# Single substitutions in a minibinder against an Alicyclobacillus thioesterase

The target was a thioesterase from Alicyclobacillus.

Target sequence: MTTKTQIEILVRSTEIDVNGHVNNAKYLEYLEWGREDWYEQLGLDYQTLKDMDIVTVVAHISADYKAEAIQNDRLRIITWLDSVRNTSMTMKQTINNQHDVVVLEATVVIVTVSASSHEKIRVPDQIRSLV

Starting minibinder sequence: RLPRFWRVLRSALAYLRRLAERVLGATVRASVTIRERDGVTTATVRLFREDDDGSDDDEAVAFLVVVLVRDPDDGTESVRVTLRLRFR

Predicted starting complex, target first:
């Protein structure tokens, strides 16, 4: 069974810089939205995690920008869990356009941290059991 | 003459600064080095807490590396962004 989740974003004029391309800051935001959806699908949204004294923090992103996107493109942000360590997990993400062209590929390392103490804590079993 | 590189660098730096300040609760400053060799352009950014005095003992709290590679055969460009937040 795949653990991949997907969101779709229609690129609107507010996403476009003066050069007619998606503002590059937006791609990192799209990735973040994809990860937020992934957490929500698990029932582990921000507030739920915070009630458990857990905050997830991005420790590392590697992103390869392979193509540009323009207004009216439909971008699919695909997110899945690649591996889990003691206090961190690695997620993979892609952004594809409506023609299945890869716009961006990313690897994201996320650390689980206590909201109250700011110390690293073990990745919760709800996530760990998925790999 | 590398507009995609600069757009990606500015965007990634803005994102990383926001992330680091949110996580650390402190304002940060950036040190940027850019090098180009053989069709590869690399920016290395180190972020420090604003109150650090810049001594060699100060540790960066976040890193950003942006690499642009231009294929000499067909002129295509690939850009890789790596960012890292240091935890204690």
């Amino acid at each position: 069974m795949t653990t991949k989740t997907q969101i779709e974003i229609l690129v609107r004029s507010t996403e476009i810089d003066v050069n007619g391309h998606v503002n590059n800051a937006k791609y990192l935001e799209y990735l973040e939205w994809g990860r937020e959806d992934w957490y929500e699908q698990l029932g582990l949204d921000y507030q739920t995690l915070k009630d458990m004294d857990i905050v997830t923090v991005v420790a590392h992103i590697s992103a390869d920008y392979k193509a540009e996107a323009i207004q009216n493109d439909r971008l699919r942000i695909i997110t899945w869990l690649d591996s889990v360590r003691n206090t961190s997990m690695t997620m993979k993400q892609t952004i594809n356009n409506q023609h299945d062209v890869v716009v961006l590929e990313a690897t994201v390392v996320i650390v689980t941290v206590s909201a109250s103490s700011h110390e690293k804590i073990r990745v919760p079993d709800q996530i760990r059991s998925l790999v | 003459r590398l507009p995609r590189f600069w757009r990606v660098l500015r965007s990634a730096l803005a994102y990383l600064r926001r992330l680091a300040e949110r996580v650390l609760g402190a304002t940060v400053r950036a040190s940027v080095t850019i090098r180009e060799r053989d069709g590869v352009t690399t920016a290395t950014v180190r972020l420090f807490r604003e109150d650090d005095d810049g001594s060699d003992d100060d540790e960066a709290v976040a890193f950003l590396v942006v690499v642009l590679v231009r294929d000499p055969d067909d002129g295509t460009e690939s850009v890789r962004v790596t960012l890292r937040l240091r935890f204690r």

All structures and changes in binding described here were computed by a predictive model rather than measured.

Trial 1. The starting design served as the first reference. V23Y replaced a valine in the binder's first helix that rested against target V57. The variant was predicted to bind far more tightly and became the reference. The tyrosine reached both V57 and V58 of the target. Along the same helix, binder Y15 gained a hydrogen bond to target E32, while binder R18 and R22 formed salt bridges with target E29 and E32, respectively. The larger side chain probably covered the hydrophobic patch better and settled the helix against the target's glutamates.

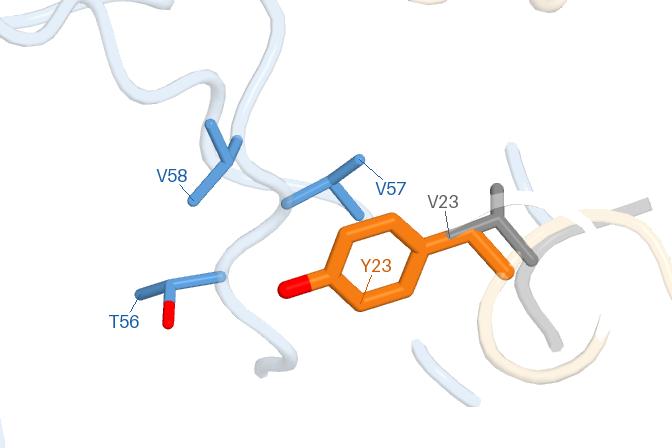
V23Y beside target T56, V57 and V58, with the old side chain in gray, the new one in orange and target residues in blue. These views use one predicted model apiece and draw its polar contacts as dashes; the text counts only contacts that most of the models share.

Trial 2. In the binder's fourth strand, R84Y exchanged an arginine that only grazed target A59 and H60 for a tyrosine. The substitution was expected to hurt binding. The ring lay against target H60, so the contacts alone did not explain the loss. A rigid aromatic group may have suited this site less well than a flexible chain.

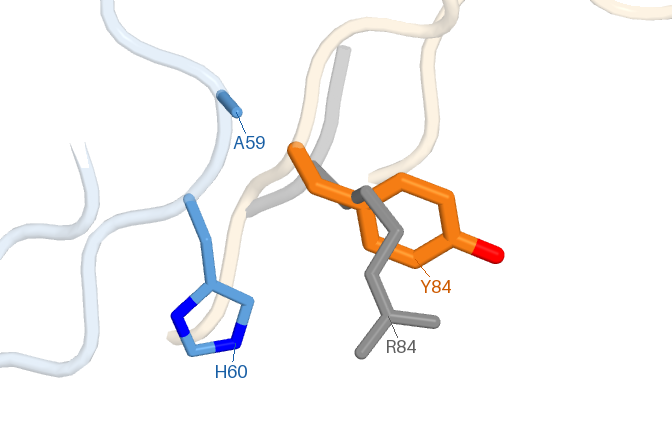
R84Y shown with target A59 and H60.

Trial 3. Y15W enlarged a residue of the binder's first helix that leaned on target L28 and hydrogen-bonded to target E32. Much weaker binding was predicted. Tryptophan touched target L28 and I61 but made no bond to E32, and binder F87 gained contact with target A59 while losing V113. The missing hydroxyl was a likely cause, perhaps compounded by the bulk of the indole.

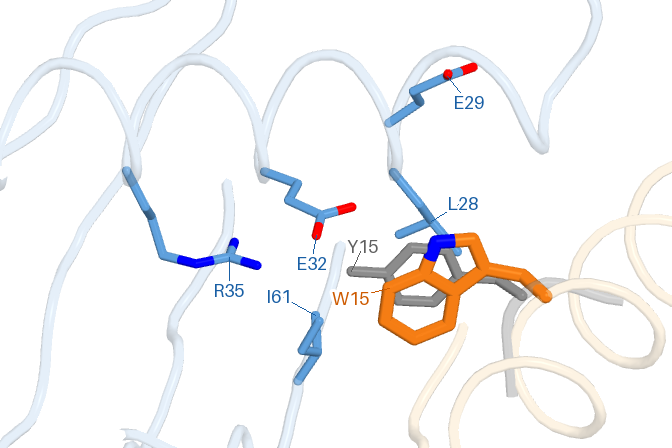
Y15W among target L28, E29, E32, R35 and I61.

Trial 4. Binder A12, in the same helix, made only marginal contact with target L28, and A12L lengthened its side chain. This design was predicted to bind more weakly than the reference. The leucine met target A25 and L28, and binder Y15 also reached A25. However, binder Y15 and R22 lost their bonds to target E32, and binder F87 left target V57. Leucine seemed to need enough room to displace the helix from its polar partners.

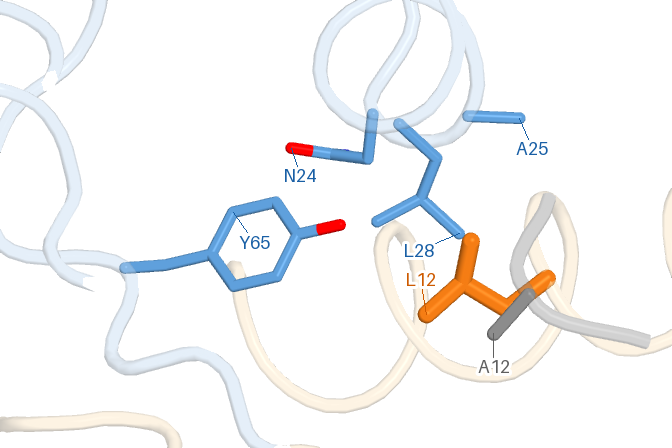
A12L near target N24, A25, L28 and Y65.

Trial 5. Y15F removed only the hydroxyl from the binder tyrosine that contacted target L28 and bonded to target E32. The change was expected to hurt. Phenylalanine lay against target L28 and I61, but the hydrogen bond was gone, as were the salt bridges from binder R18 and R22 to target E29 and E32. This suggested that the hydroxyl helped align the helix with the acidic patch.

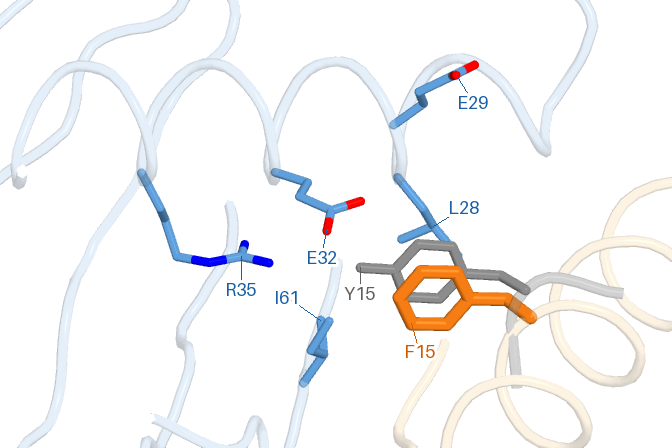
Y15F with target L28, E29, E32, R35 and I61.

Trial 6. R4Y altered an arginine early in the binder's first helix, which formed a salt bridge with target E68, rested on target Y65 and hydrogen-bonded to the Y65 backbone. The variant was predicted to bind far more weakly. The new tyrosine merely touched target E68. A neutral ring apparently could not replace a guanidinium group that both complemented a negative charge and bonded to the main chain.

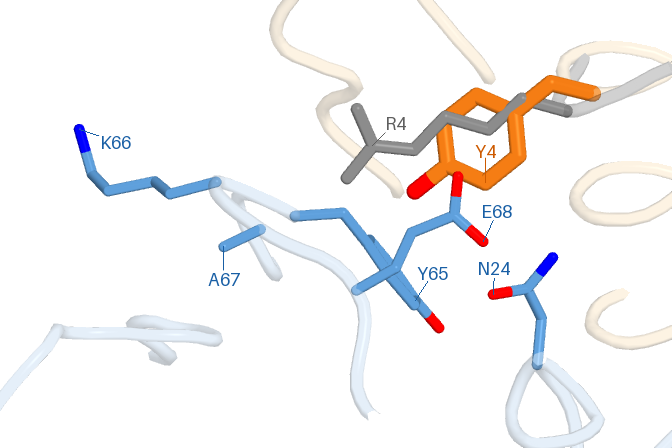
R4Y beside target N24, Y65, K66, A67 and E68.

Trial 7. Y15Q put a flexible amide in place of the binder's helical tyrosine, the partner of target L28 and E32. It was expected to hurt binding greatly. The binder could not be placed reliably on the target, so no new contacts could be assigned. Together with Y15W and Y15F, the result suggested that this position needed both a ring for packing and a well-placed hydroxyl.

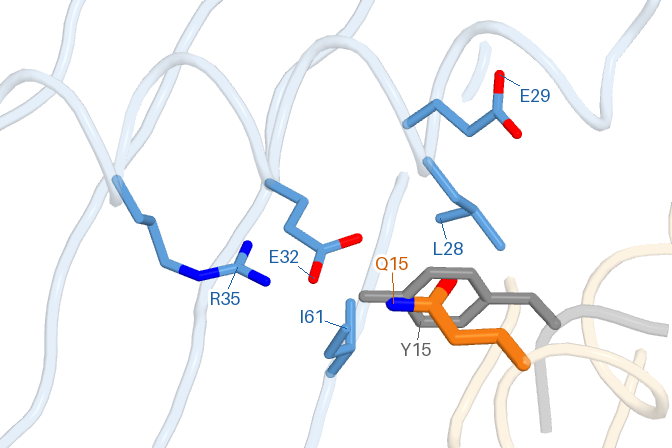
Y15Q shown with target L28, E29, E32, R35 and I61.

Trial 8. A12V introduced a short, branched side chain where the binder's helical alanine had just brushed target L28. Predicted binding was essentially unchanged, and the reference was retained. Valine made fuller contact with L28, and binder R1 reached target N19, but binder R4 and V8 lost their hold on target Y65. These gains and losses may have cancelled, with valine easier to accommodate than the longer leucine.

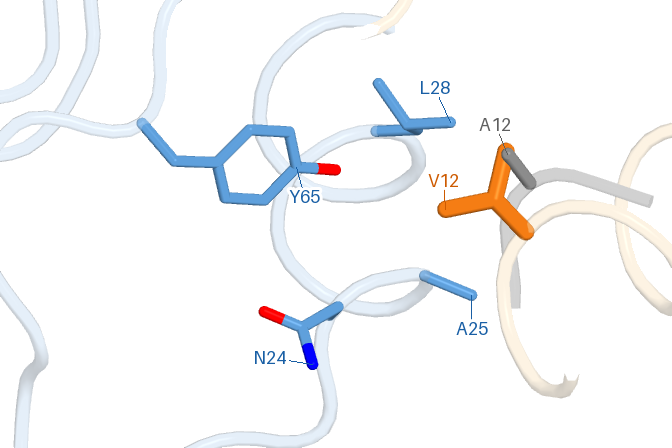
A12V near target N24, A25, L28 and Y65.

Trial 9. Late in the binder's first helix, R22P replaced the arginine that paired with target E32. The design was predicted to bind much more weakly. Proline found no consistent partner on the target. At the other end of the helix, binder R4 lost its packing and hydrogen bond with target Y65, and binder R7 lost its salt bridge to target E68. Because proline lacks the amide hydrogen used in helical bonding, a distorted helix could have caused these distant losses.

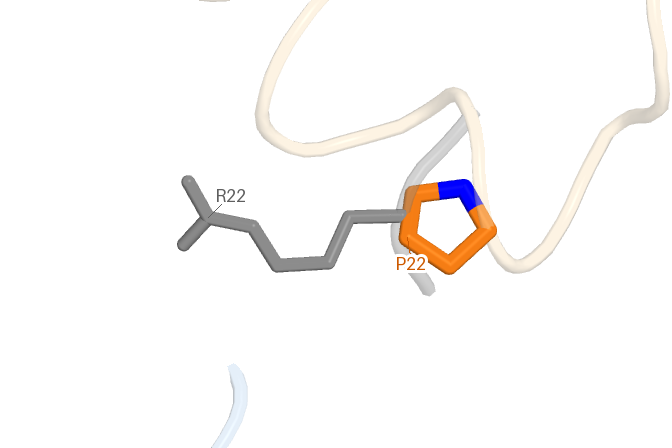
R22P with the old binder laid onto the new pose and no target residue near enough to draw.

Trial 10. L85K placed a charge in the binder's fourth strand, at a leucine whose backbone hydrogen-bonded to that of target A59. This substitution was expected to hurt severely. No dependable arrangement of the complex emerged, leaving the cause uncertain. Lysine can make the same backbone bond, so the difficulty plausibly lay in putting a charge where a hydrophobic side chain had supported the fold or the interface.

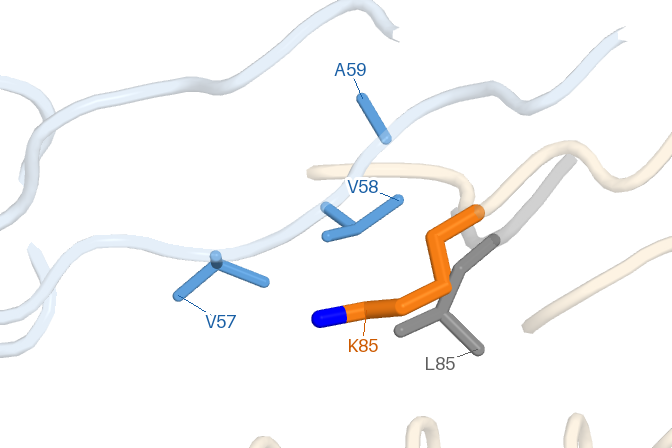
L85K alongside target V57, V58 and A59.

Trial 11. R84F put a nonpolar ring at the binder strand position where arginine lightly touched target A59 and H60. Weaker binding was predicted. Phenylalanine settled against target H60, and binder R80 gained packing against target D64. As with R84Y, the added contacts did not account for the outcome, although the agreement suggested that aromatic rings fitted poorly here.

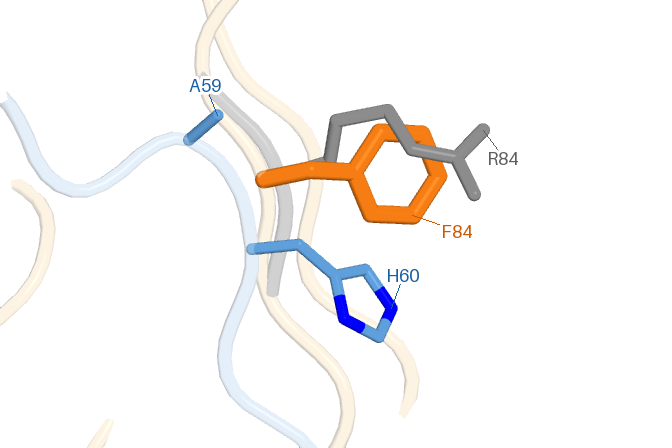
R84F next to target A59 and H60.

Trial 12. R22H exchanged the binder's helical arginine, salt-bridged to target E32, for histidine. The variant was predicted to bind more weakly. Histidine made no lasting contact with the target, probably because it was too short and too seldom charged to engage E32. The distant contacts survived, which may explain why the penalty was smaller than with proline.

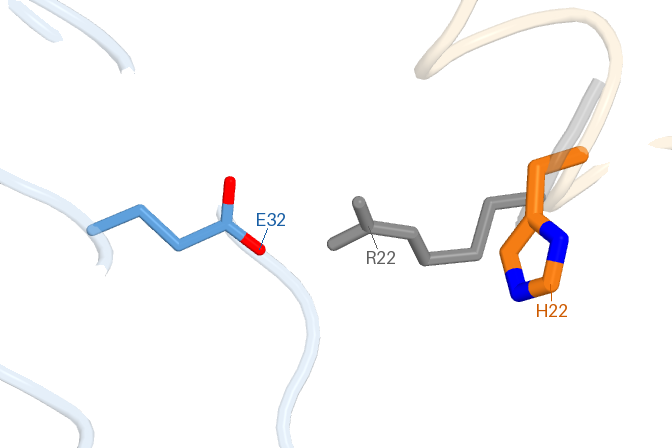
R22H shown with target E32.

Trial 13. R4E reversed the charge of the binder helix residue that engaged target Y65 and E68. It was expected to hurt binding by a wide margin. The glutamate lost the arginine's interactions and sat near the similarly charged E68, while binder R80 gained packing on target D64. Repulsion probably contributed, although R4Y indicated that losing the arginine was costly even without it.

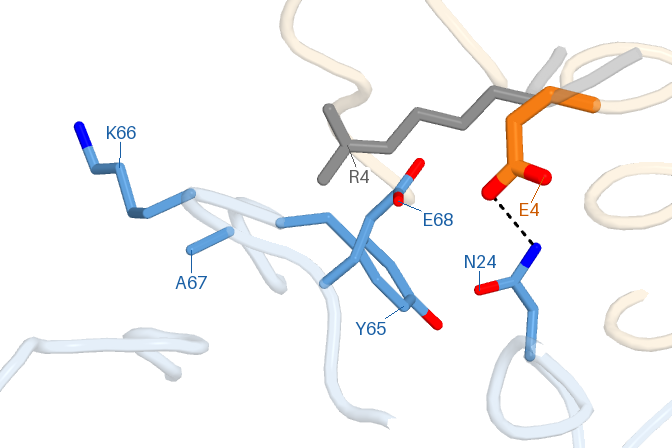
R4E beside target N24, Y65, K66, A67 and E68.

Trial 14. V79L extended a residue of the binder's fourth strand that met target Y65 through backbone hydrogen bonding. The substitution was expected to help, and V23Y+V79L became the reference. Leucine preserved the backbone pairing and also lay against Y65. Its extra reach probably added hydrophobic contact without disturbing the strand.

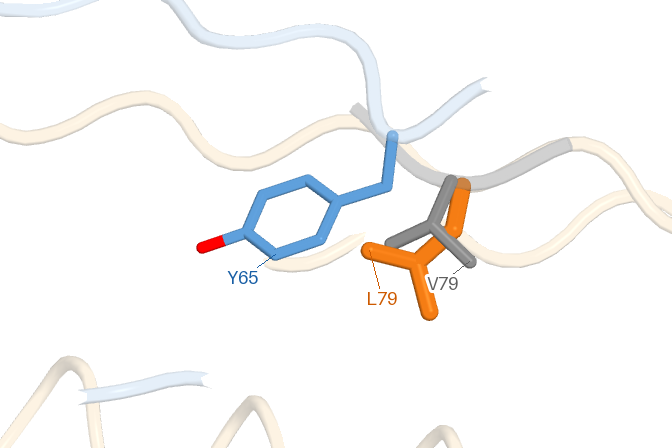
V79L next to target Y65.

Trial 15. Binder L83, in the same strand, paired with the backbone of target I61 and also nestled against that residue, and L83Q made it polar. Binding was predicted to be far weaker than for the new reference. Glutamine kept these contacts, and binder T82 reached target H60. However, binder R7 lost its salt bridge with target E68, and binder Y15 and R22 lost their bonds to target E32. Burying an amide beside I61 was probably unfavorable and may have shifted the binder's helix.

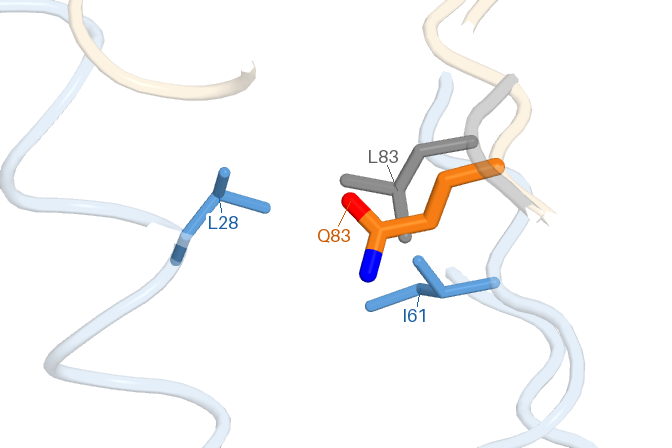
L83Q with target L28 and I61.

Trial 16. R84M substituted a flexible, uncharged chain for the binder strand arginine that skimmed target A59 and H60. It was expected neither to help nor to hurt, so the reference stood. The methionine and binder T82 both came to rest on target H60. The charge at binder position 84 thus appeared dispensable, and flexibility may have distinguished methionine from the aromatic residues tried on the earlier reference.

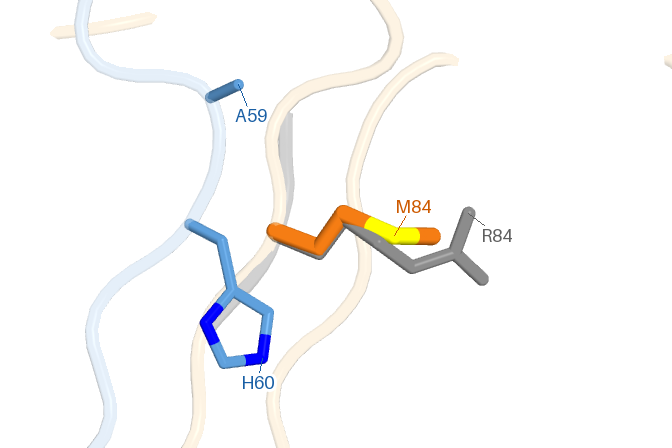
R84M beside target A59 and H60.

Trial 17. V81A shortened a residue of the binder's fourth strand that paired with the backbone of target A63 and touched target Y65. The variant was predicted to bind more tightly and became the reference. Alanine retained these interactions, and binder L83 gained contact with target L28. Meanwhile, binder R7 lost its salt bridge to target D17, binder V8 its packing on target N24, and binder S11 its hydrogen bond to target N23. The smaller side chain may have let the strand sit closer, although this mixed exchange of contacts did not clearly explain the gain.

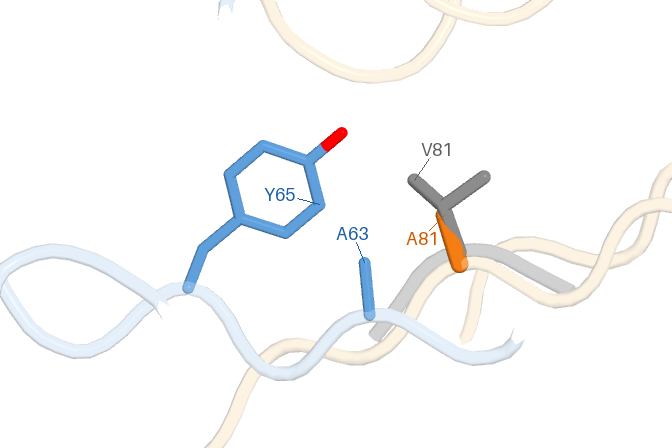
V81A with target A63 and Y65.

The best design overall was V23Y+V79L+A81's parent substitution V81A, that is, V23Y+V79L+V81A. It was predicted to bind far more tightly than the starting design, and its interface was modelled with confidence.

Final minibinder sequence: RLPRFWRVLRSALAYLRRLAERYLGATVRASVTIRERDGVTTATVRLFREDDDGSDDDEAVAFLVVVLVRDPDDGTESLRATLRLRFR

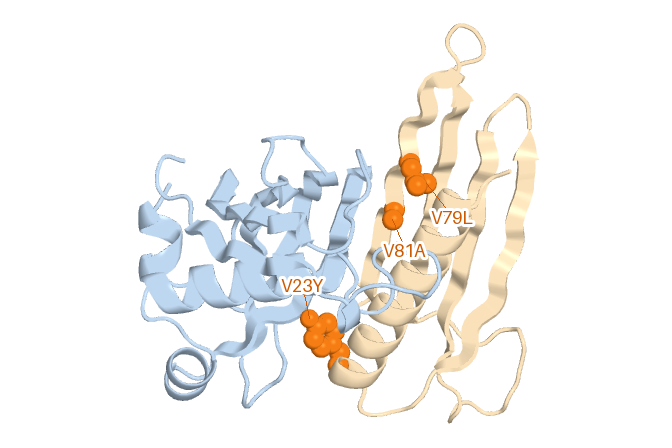
The final complex, with the target in pale blue, the binder in pale orange and the side chains that differ from the start as orange spheres.

Taken together, the predictions favored a binder that paired a strand with the target backbone at A59, I61, A63 and Y65. Along that binder strand, they preferred leucine at 79 to reach target Y65, a small alanine at 81, and leucines at 83 and 85, with L83 covering target L28 and I61. Binder R80 paired with target D64 and binder F87 lay across target V57 to A59, but neither position was varied.

On the binder's helix, the predictions favored tyrosine at 23, which in the final model rested on target V57 and hydrogen-bonded to the backbone of target V58. They also favored tyrosine at 15, with its ring on target L28 and its hydroxyl toward target E32, and arginines at 4 and 22 to meet target E68 and E32. They disfavored every tested replacement of binder R4, Y15 and R22, as well as leucine at 12, aromatic rings at 84, a polar amide at 83 and a positive charge at 85.